Researcher: The target is a DUF3088 family protein from Bacteroidota: MALKATIHKDRLFLLNPNFKDERLGAESQFYFCPFNAMLEGVLHYYPELKDKLDITYVDFPRPRKPIIHFLGEENQGTPVLVLPSGQEHSTQLPVQQYRENRFIHGSEGIAAYLAEKYGIALIHP
The starting antibody Fv, numbered sequentially along each chain, is: VH: QVQLQQSGAELVKPGASVKISCKASGVINNKGFVNWVKQRPGKGLEWIGQILEYFGTTNYNGKFKGKATLTADKSSSTAYMQLSSLSSEDSAVYFCARTNGNDYSYVMVYWGQGTSVTVSS VL: DIQMTQTTSSLSASLGDRVTISCRASQDIKNYLNWYQQKPDGTVKLLIYYAKSLHSGVPSRFSGSGSGTDYSLTISNLEQEDIATYFCQQDHGLTYTFGGGTKLEIK

Computed backbone of the complex, before any changes:
Amino acid sequence: MALKATIHKDRLFLLNPNFKDERLGAESQFYFCPFNAMLEGVLHYYPELKDKLDITYVDFPRPRKPIIHFLGEENQGTPVLVLPSGQEHSTQLPVQQYRENRFIHGSEGIAAYLAEKYGIALIHP
Amino acid sequence: QVQLQQSGAELVKPGASVKISCKASGVINNKGFVNWVKQRPGKGLEWIGQILEYFGTTNYNGKFKGKATLTADKSSSTAYMQLSSLSSEDSAVYFCARTNGNDYSYVMVYWGQGTSVTVSS
Amino acid sequence: DIQMTQTTSSLSASLGDRVTISCRASQDIKNYLNWYQQKPDGTVKLLIYYAKSLHSGVPSRFSGSGSGTDYSLTISNLEQEDIATYFCQQDHGLTYTFGGGTKLEIK
């Protein structure tokens, strides 16, 4: 039996900008997600995070297979951060679980986690 | 578990306005939509509109433009729907329903218990 | 607006039966089709999203099928708690619309 690979870095999934949304019509209108953009701004302010995180970009359409691999079909939303195995965190963080993987959905919860763990500034209320 | 608690039943006169609240508790992702749905007695479900809670932007069913006004207070995780110029056709149960947040997932995952509005002549 | 049609408004079946509830869209909705259960007490819950995906905590006896304009909800091994009204709903268009509902009764 091969050893299971464990996650040693926080894994952050972000949404590529400039996507089309079929639900909004067939027109050639492009969009970006403001919540993913917020975390892109955090990475811009604190570029040292890029060496501390495993960052994976996904495209807008489902299925988002890289996320499904960790979190299943119902938890494909972005931005989402998958915690390393055994990572401790404060009880105030909105940590969810899918099987053996713990994760945080949402830009504000992720920003709070990054501040707690890596010492960057807190998101302004 | 996310839970949605709606304000209590309303008995109102024609021509009045009413404001219904929908408060979320549990692990809340405030980056999603809060939807509102109407159900008249013995009728099906009718989508009124939605509000993107974090930014307050709205999308209405054209049938309800001018009738319903959606607002949200993200600091208290509470959404509101105001119905104006009430008539007997507005007598119904009104549900709120939330998405699970982020990335514009539109699926109405969590539902409130409903609020009965009765417009008496 | 996209019209959703459930032609069967009421359906009677026996415990243990397999039942299928149909839903038709007026245009291709590309699997952006959800199913909801409304219990007699009025409570509503999500069963199926994206035509075929089972929502967490929903019993596996519920399944969704179909594509394009024609969709179905199947309940296998019918149980007493399945007495409810079932609604399909599309979220492909800018205005969401529901089917008229199918009331399921146990005879």
Where does it sit?

Modeller: Its heavy loops meet the target's helical Pro34, Phe35 and Glu108, while both chains reach loop residues, including Arg23 and Glu74. I mark antibody residues heavy or light; unmarked ones are the target's. All structures and outcomes here are computed, not measured.

Researcher: What does heavy G101P do?

Modeller: That CDR-H3 glycine has no lasting target contact. The mutant ranks far better and becomes the best design so far. The proline's backbone hydrogen-bonds to His105 and heavy Asn102 bonds to Asn75, although heavy Asp103 loses its salt bridge to Arg64. Proline restricts the backbone, so it may hold the loop in a useful shape.

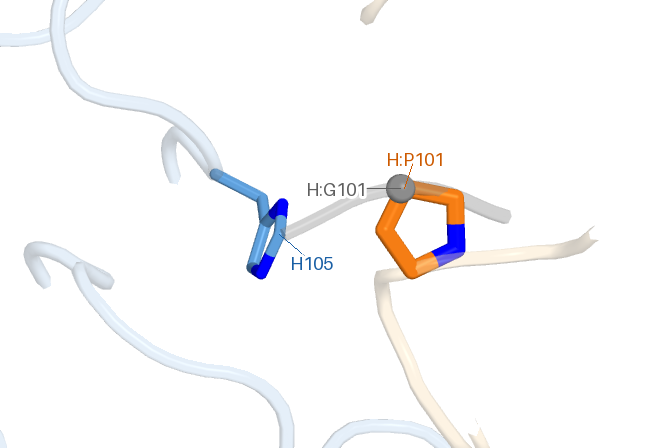
Heavy G101P near His105, with the old side chain gray, the new one orange and target residues blue. Throughout, dashed lines are the polar contacts of just the one model drawn; a bond that most other predictions lack is treated as absent in the text.

Researcher: And heavy D103K?

Modeller: The CDR-H3 aspartate now rests against Glu74. This edit is expected to hurt badly and is dropped. No reliable pose emerges, so the cause is uncertain, though nearby Arg62 might repel a lysine.

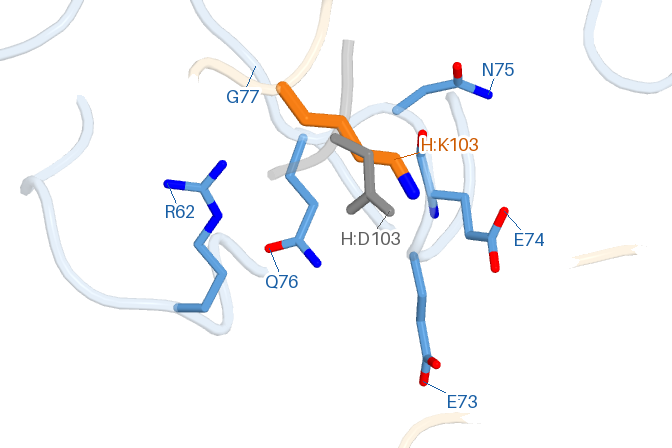
Heavy D103K overlaid on the earlier pose, with Arg62, Glu74 and Asn75.

Researcher: What about heavy I28V + K31E?

Modeller: In CDR-H1, the isoleucine touches Pro94 and Gln96, and the lysine lies on Phe35 and pairs with Glu108. The mutant far outperforms the best design so far in silico and replaces it. Valine keeps Gln96, while glutamate contacts Phe35 and Gly106 and hydrogen-bonds to Ser107's backbone and side chain. Those bonds plausibly outweigh the lost salt bridge, though the edits' effects cannot be separated.

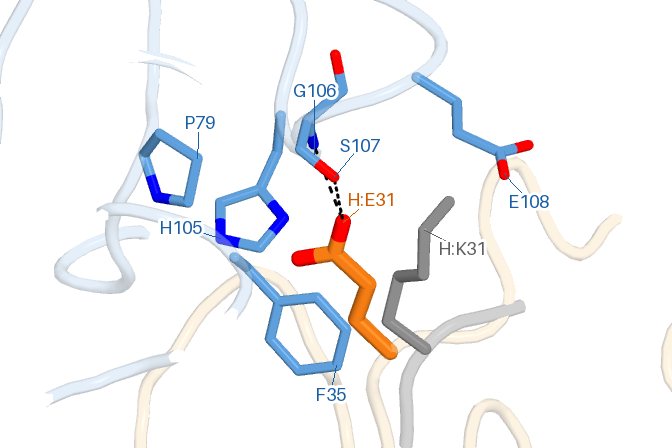
Heavy K31E with Phe35, Gly106, Ser107 and Glu108.

Researcher: How about heavy N29S + N102L + D103L + light H92Y?

Modeller: Heavy Asn29 bonds to His105's backbone, and heavy Asn102 to Asn75 and Gln96. Heavy Asp103 now pairs with Arg62, and light His92 grazes Arg23. The combination ranks better and is carried forward. Heavy Leu102 nestles against Asn75, Phe103 and His105, keeping the backbone bonds to Gln76 and Gly77. Heavy Leu103 bonds to Arg62 through its backbone, light Tyr92 lies against Arg23, and heavy Ser29 only brushes His105. Added nonpolar contact may explain the gain, but no edit is isolated.

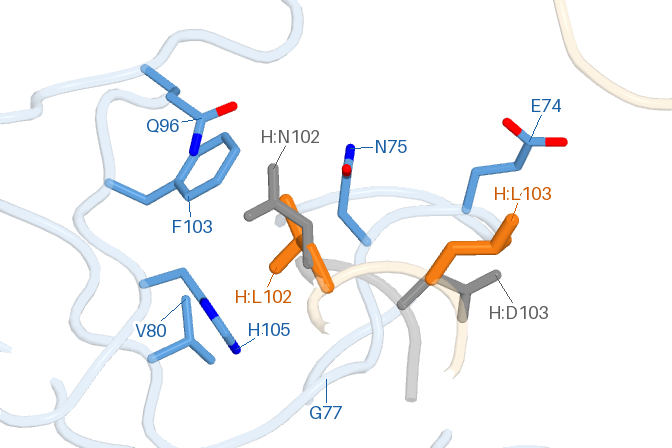
Heavy N102L + D103L with Glu74, Asn75, Phe103 and His105.

Researcher: What happens with heavy F55E + P101R + light Y32R + S56G?

Modeller: Heavy Phe55 covers Pro34, Phe35 and Met38, and heavy Pro101 touches His105. Light Tyr32 meets Glu22 and Arg23, and light Ser56 bonds to Glu74. Together the edits are predicted to diminish binding sharply, and are discarded. The pose is uncertain. Charge against a hydrophobic patch is one plausible cause.

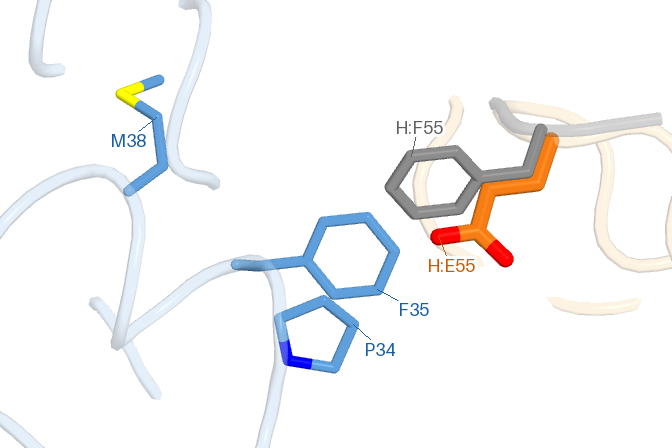
Heavy F55E with Pro34, Phe35 and Met38.

Researcher: And heavy Y104E?

Modeller: This CDR-H3 tyrosine leans on Arg62. The ranking hardly moves, so tyrosine stays. Glutamate forms a salt bridge with Arg23, but light Tyr92 loses its contact there and heavy Pro101 leaves His105. Gains and losses seem to cancel.

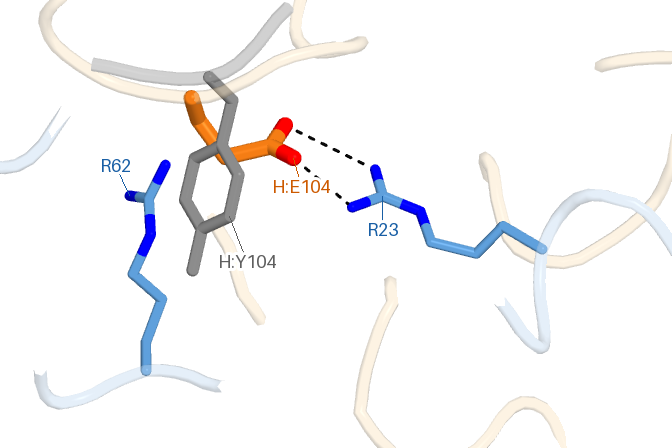
Heavy Y104E with Arg23 and Arg62.

Researcher: What of heavy S29M + F55I + L103F + light G93L?

Modeller: Heavy Ser29 brushes His105, heavy Phe55 covers the hydrophobic patch, and heavy Leu103 meets Arg62 and Glu74. Light Gly93 bonds to Arg23 through its backbone. The mutant underperforms in silico and is set aside. Heavy Met29 finds no stable partner, heavy Ile55 misses Met38, and heavy Phe103 keeps leucine's contacts. Light Leu93 loses the Arg23 bonds, perhaps because that close approach needs glycine's small size.

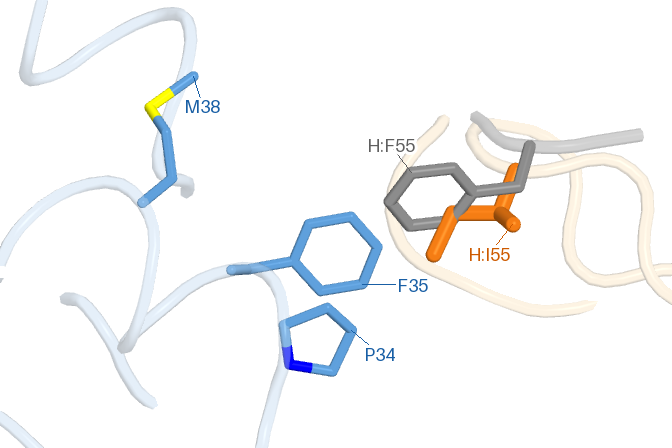
Heavy F55I with Pro34, Phe35 and Met38.

Researcher: How does heavy V28I + S29N + G32A + L102N fare?

Modeller: Heavy Val28 and heavy Gly32 have no persistent contacts, the serine skims His105, and the leucine sits against Asn75, Phe103 and His105. The mutant ranks about level and is not adopted. Heavy Asn29 bonds to His105, and heavy Asn102 to Asn75 and Gln96 with its backbone bonds intact. Polar contacts apparently can replace leucine's packing in this combination.

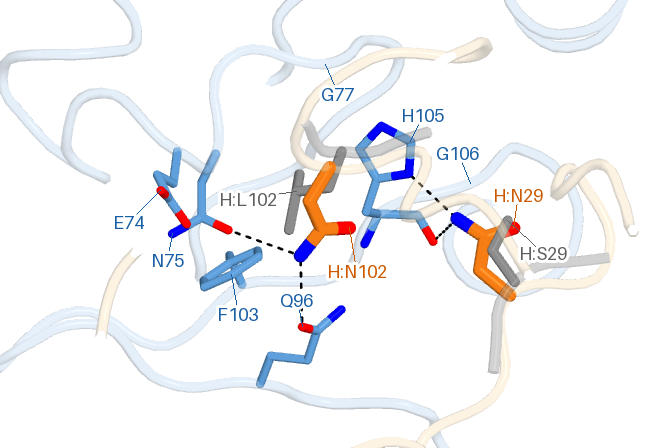
Heavy L102N + S29N with Asn75, Gln96, Phe103 and His105.

Researcher: And heavy E31L + L102N?

Modeller: The glutamate bonds to Ser107, and the leucine contacts Asn75, Phe103 and His105. This pair ranks far worse and is rejected. It yields no dependable pose. Since the previous mutant tolerates heavy Asn102, suspicion falls on heavy Leu31, whose side chain cannot hydrogen-bond.

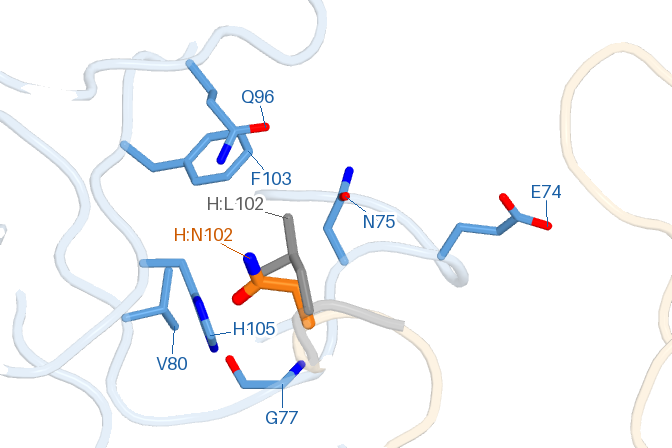
Heavy L102N overlaid on the earlier pose, with Asn75, Phe103 and His105.

Researcher: What about heavy E31L + L52S + light D91Y + G93S?

Modeller: Besides heavy Glu31's hold on Ser107, heavy Leu52 grazes Phe35, while light Asp91 and light Gly93 make backbone bonds to Arg23. These edits are expected to hurt greatly, and none is kept. With no trustworthy pose, I can only suspect disruption at Ser107, Arg23 or both.

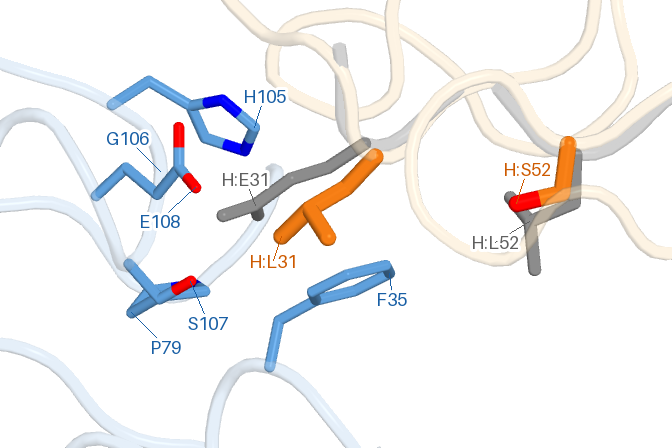
Heavy E31L + L52S overlaid on the earlier pose, with Phe35, Ser107 and Glu108.

Researcher: And heavy S29F + E31G + L103I + light Y92I?

Modeller: The heavy serine, glutamate and leucine meet His105, Ser107 and Glu74 respectively, and the light tyrosine meets Arg23. This mutant ranks worse and is left behind. Both isoleucines preserve the old contacts, but heavy Phe29 just skims Gln96 and heavy Gly31 just skims Phe35. Heavy Asn30 takes over bonding to Ser107, which may cushion the loss of glutamate.

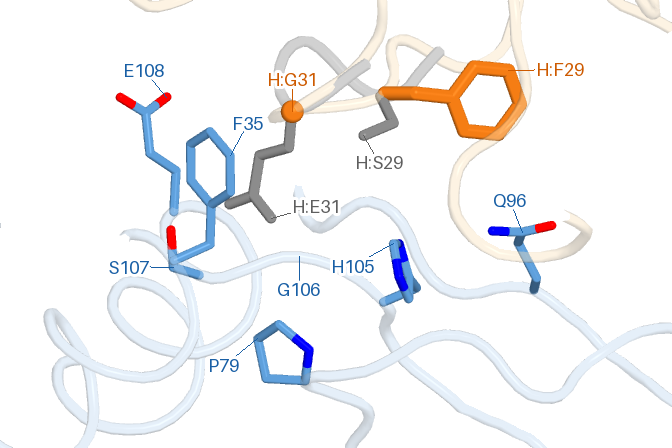
Heavy E31G + S29F with Phe35, Gln96 and Ser107.

Researcher: What does heavy E31F + L102N + L103D + V107I do?

Modeller: The glutamate holds Ser107, the leucines lie along the loop around Asn75, and the valine has no regular partner. In silico it underperforms severely, so it is dropped. No convincing pose forms. The other leucine replacements restore residues from earlier docked designs, which makes the bulky, nonpolar heavy Phe31 the likeliest cause.

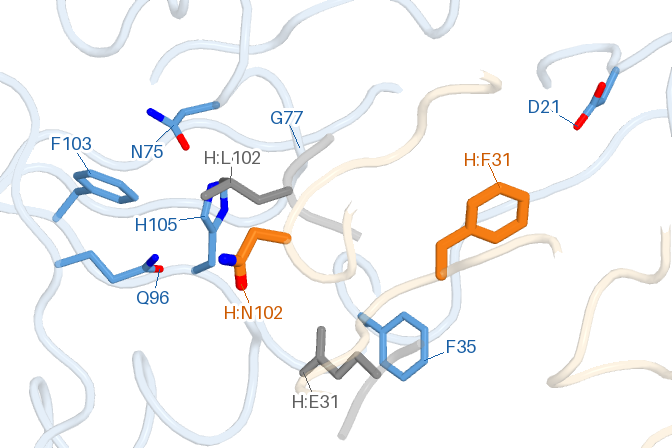
Heavy L102N + E31F with Phe35, Asn75, Phe103 and His105.

Researcher: How about heavy V27M + L103H?

Modeller: The valine rests on Gln96, and the leucine meets Glu74 and Arg62. The prediction is greatly diminished binding, so neither edit stays. Histidine retains leucine's contacts, but methionine leaves Gln96, which heavy Val28 picks up. Heavy Asn30 loses its bond to Glu108, and light Ser56 a bond to Glu74. These shifts do not clearly explain so large a drop.

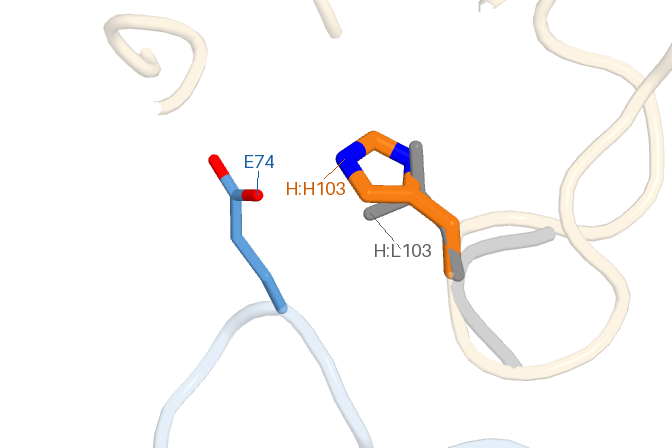
Heavy L103H with Glu74.

Researcher: And heavy E31L + P101F?

Modeller: The glutamate bonds to Ser107 and the proline touches His105. The mutant ranks far worse and is discarded. Its placement is unresolved, but it plausibly sacrifices both the Ser107 bonds and the loop's stiffness.

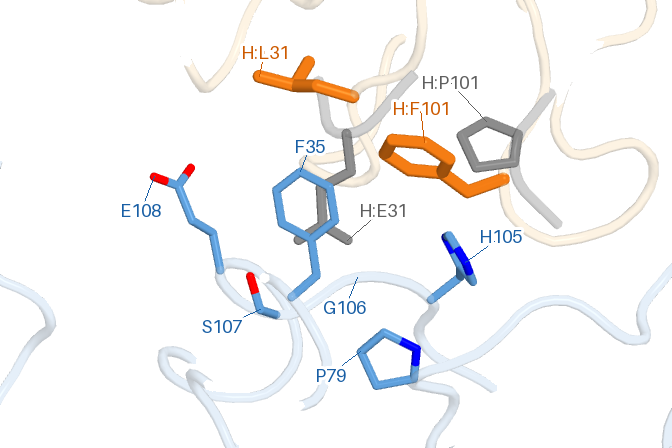
Heavy E31L + P101F overlaid on the earlier pose, with Phe35, His105 and Ser107.

Researcher: What about heavy V27Q + light K30R?

Modeller: The valine contacts Gln96, and the CDR-L1 lysine hardly reaches Glu22. The ranking is essentially unchanged, so the best design so far stands. Glutamine bonds to Pro94's backbone and arginine pairs with Glu22, while heavy Phe55 loses Met38. The new polar bonds may barely repay the cost of displacing water.

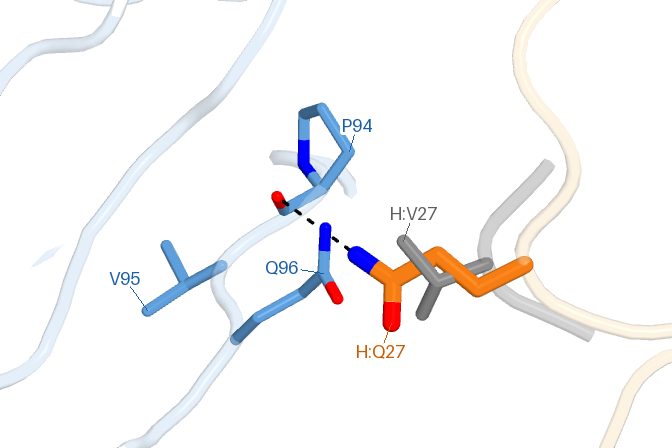
Heavy V27Q with Pro94, Val95 and Gln96.

Researcher: Which design comes out on top?

Modeller: The one carrying heavy I28V + N29S + K31E + G101P + N102L + D103L + light H92Y. It ranks far better than the start, with a confidently predicted interface: VH: QVQLQQSGAELVKPGASVKISCKASGVVSNEGFVNWVKQRPGKGLEWIGQILEYFGTTNYNGKFKGKATLTADKSSSTAYMQLSSLSSEDSAVYFCARTNPLLYSYVMVYWGQGTSVTVSS VL: DIQMTQTTSSLSASLGDRVTISCRASQDIKNYLNWYQQKPDGTVKLLIYYAKSLHSGVPSRFSGSGSGTDYSLTISNLEQEDIATYFCQQDYGLTYTFGGGTKLEIK

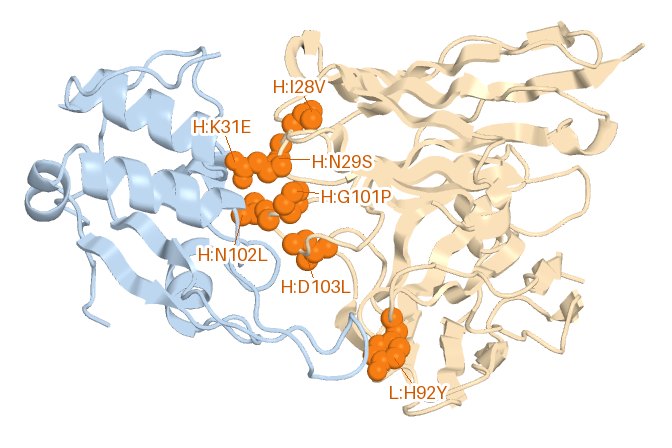
The final complex, target pale blue and binder pale orange, with side chains that differ from the start as orange spheres.

Researcher: What does this target want from a binder?

Modeller: The predictions favor glutamate at heavy 31 to bond with Ser107, and proline at heavy 101 beside His105. Heavy 102 can be leucine or asparagine, both keeping backbone bonds to Gln76 and Gly77, and leucine suits heavy 103. The aromatic heavy Tyr54 and heavy Phe55 cover Phe35 and Met38. Light Tyr49, light His55 and light Ser56 donate hydrogen bonds to Glu74, while light 91 to 93 hold Arg23, with glycine favored at light 93.

The predictions argue against lysine at heavy 103 and, less directly because edits are combined, against nonpolar residues at heavy 31 or losing the heavy 55 ring. Extra salt bridges to Glu22 or Arg23 bring no clear predicted gain.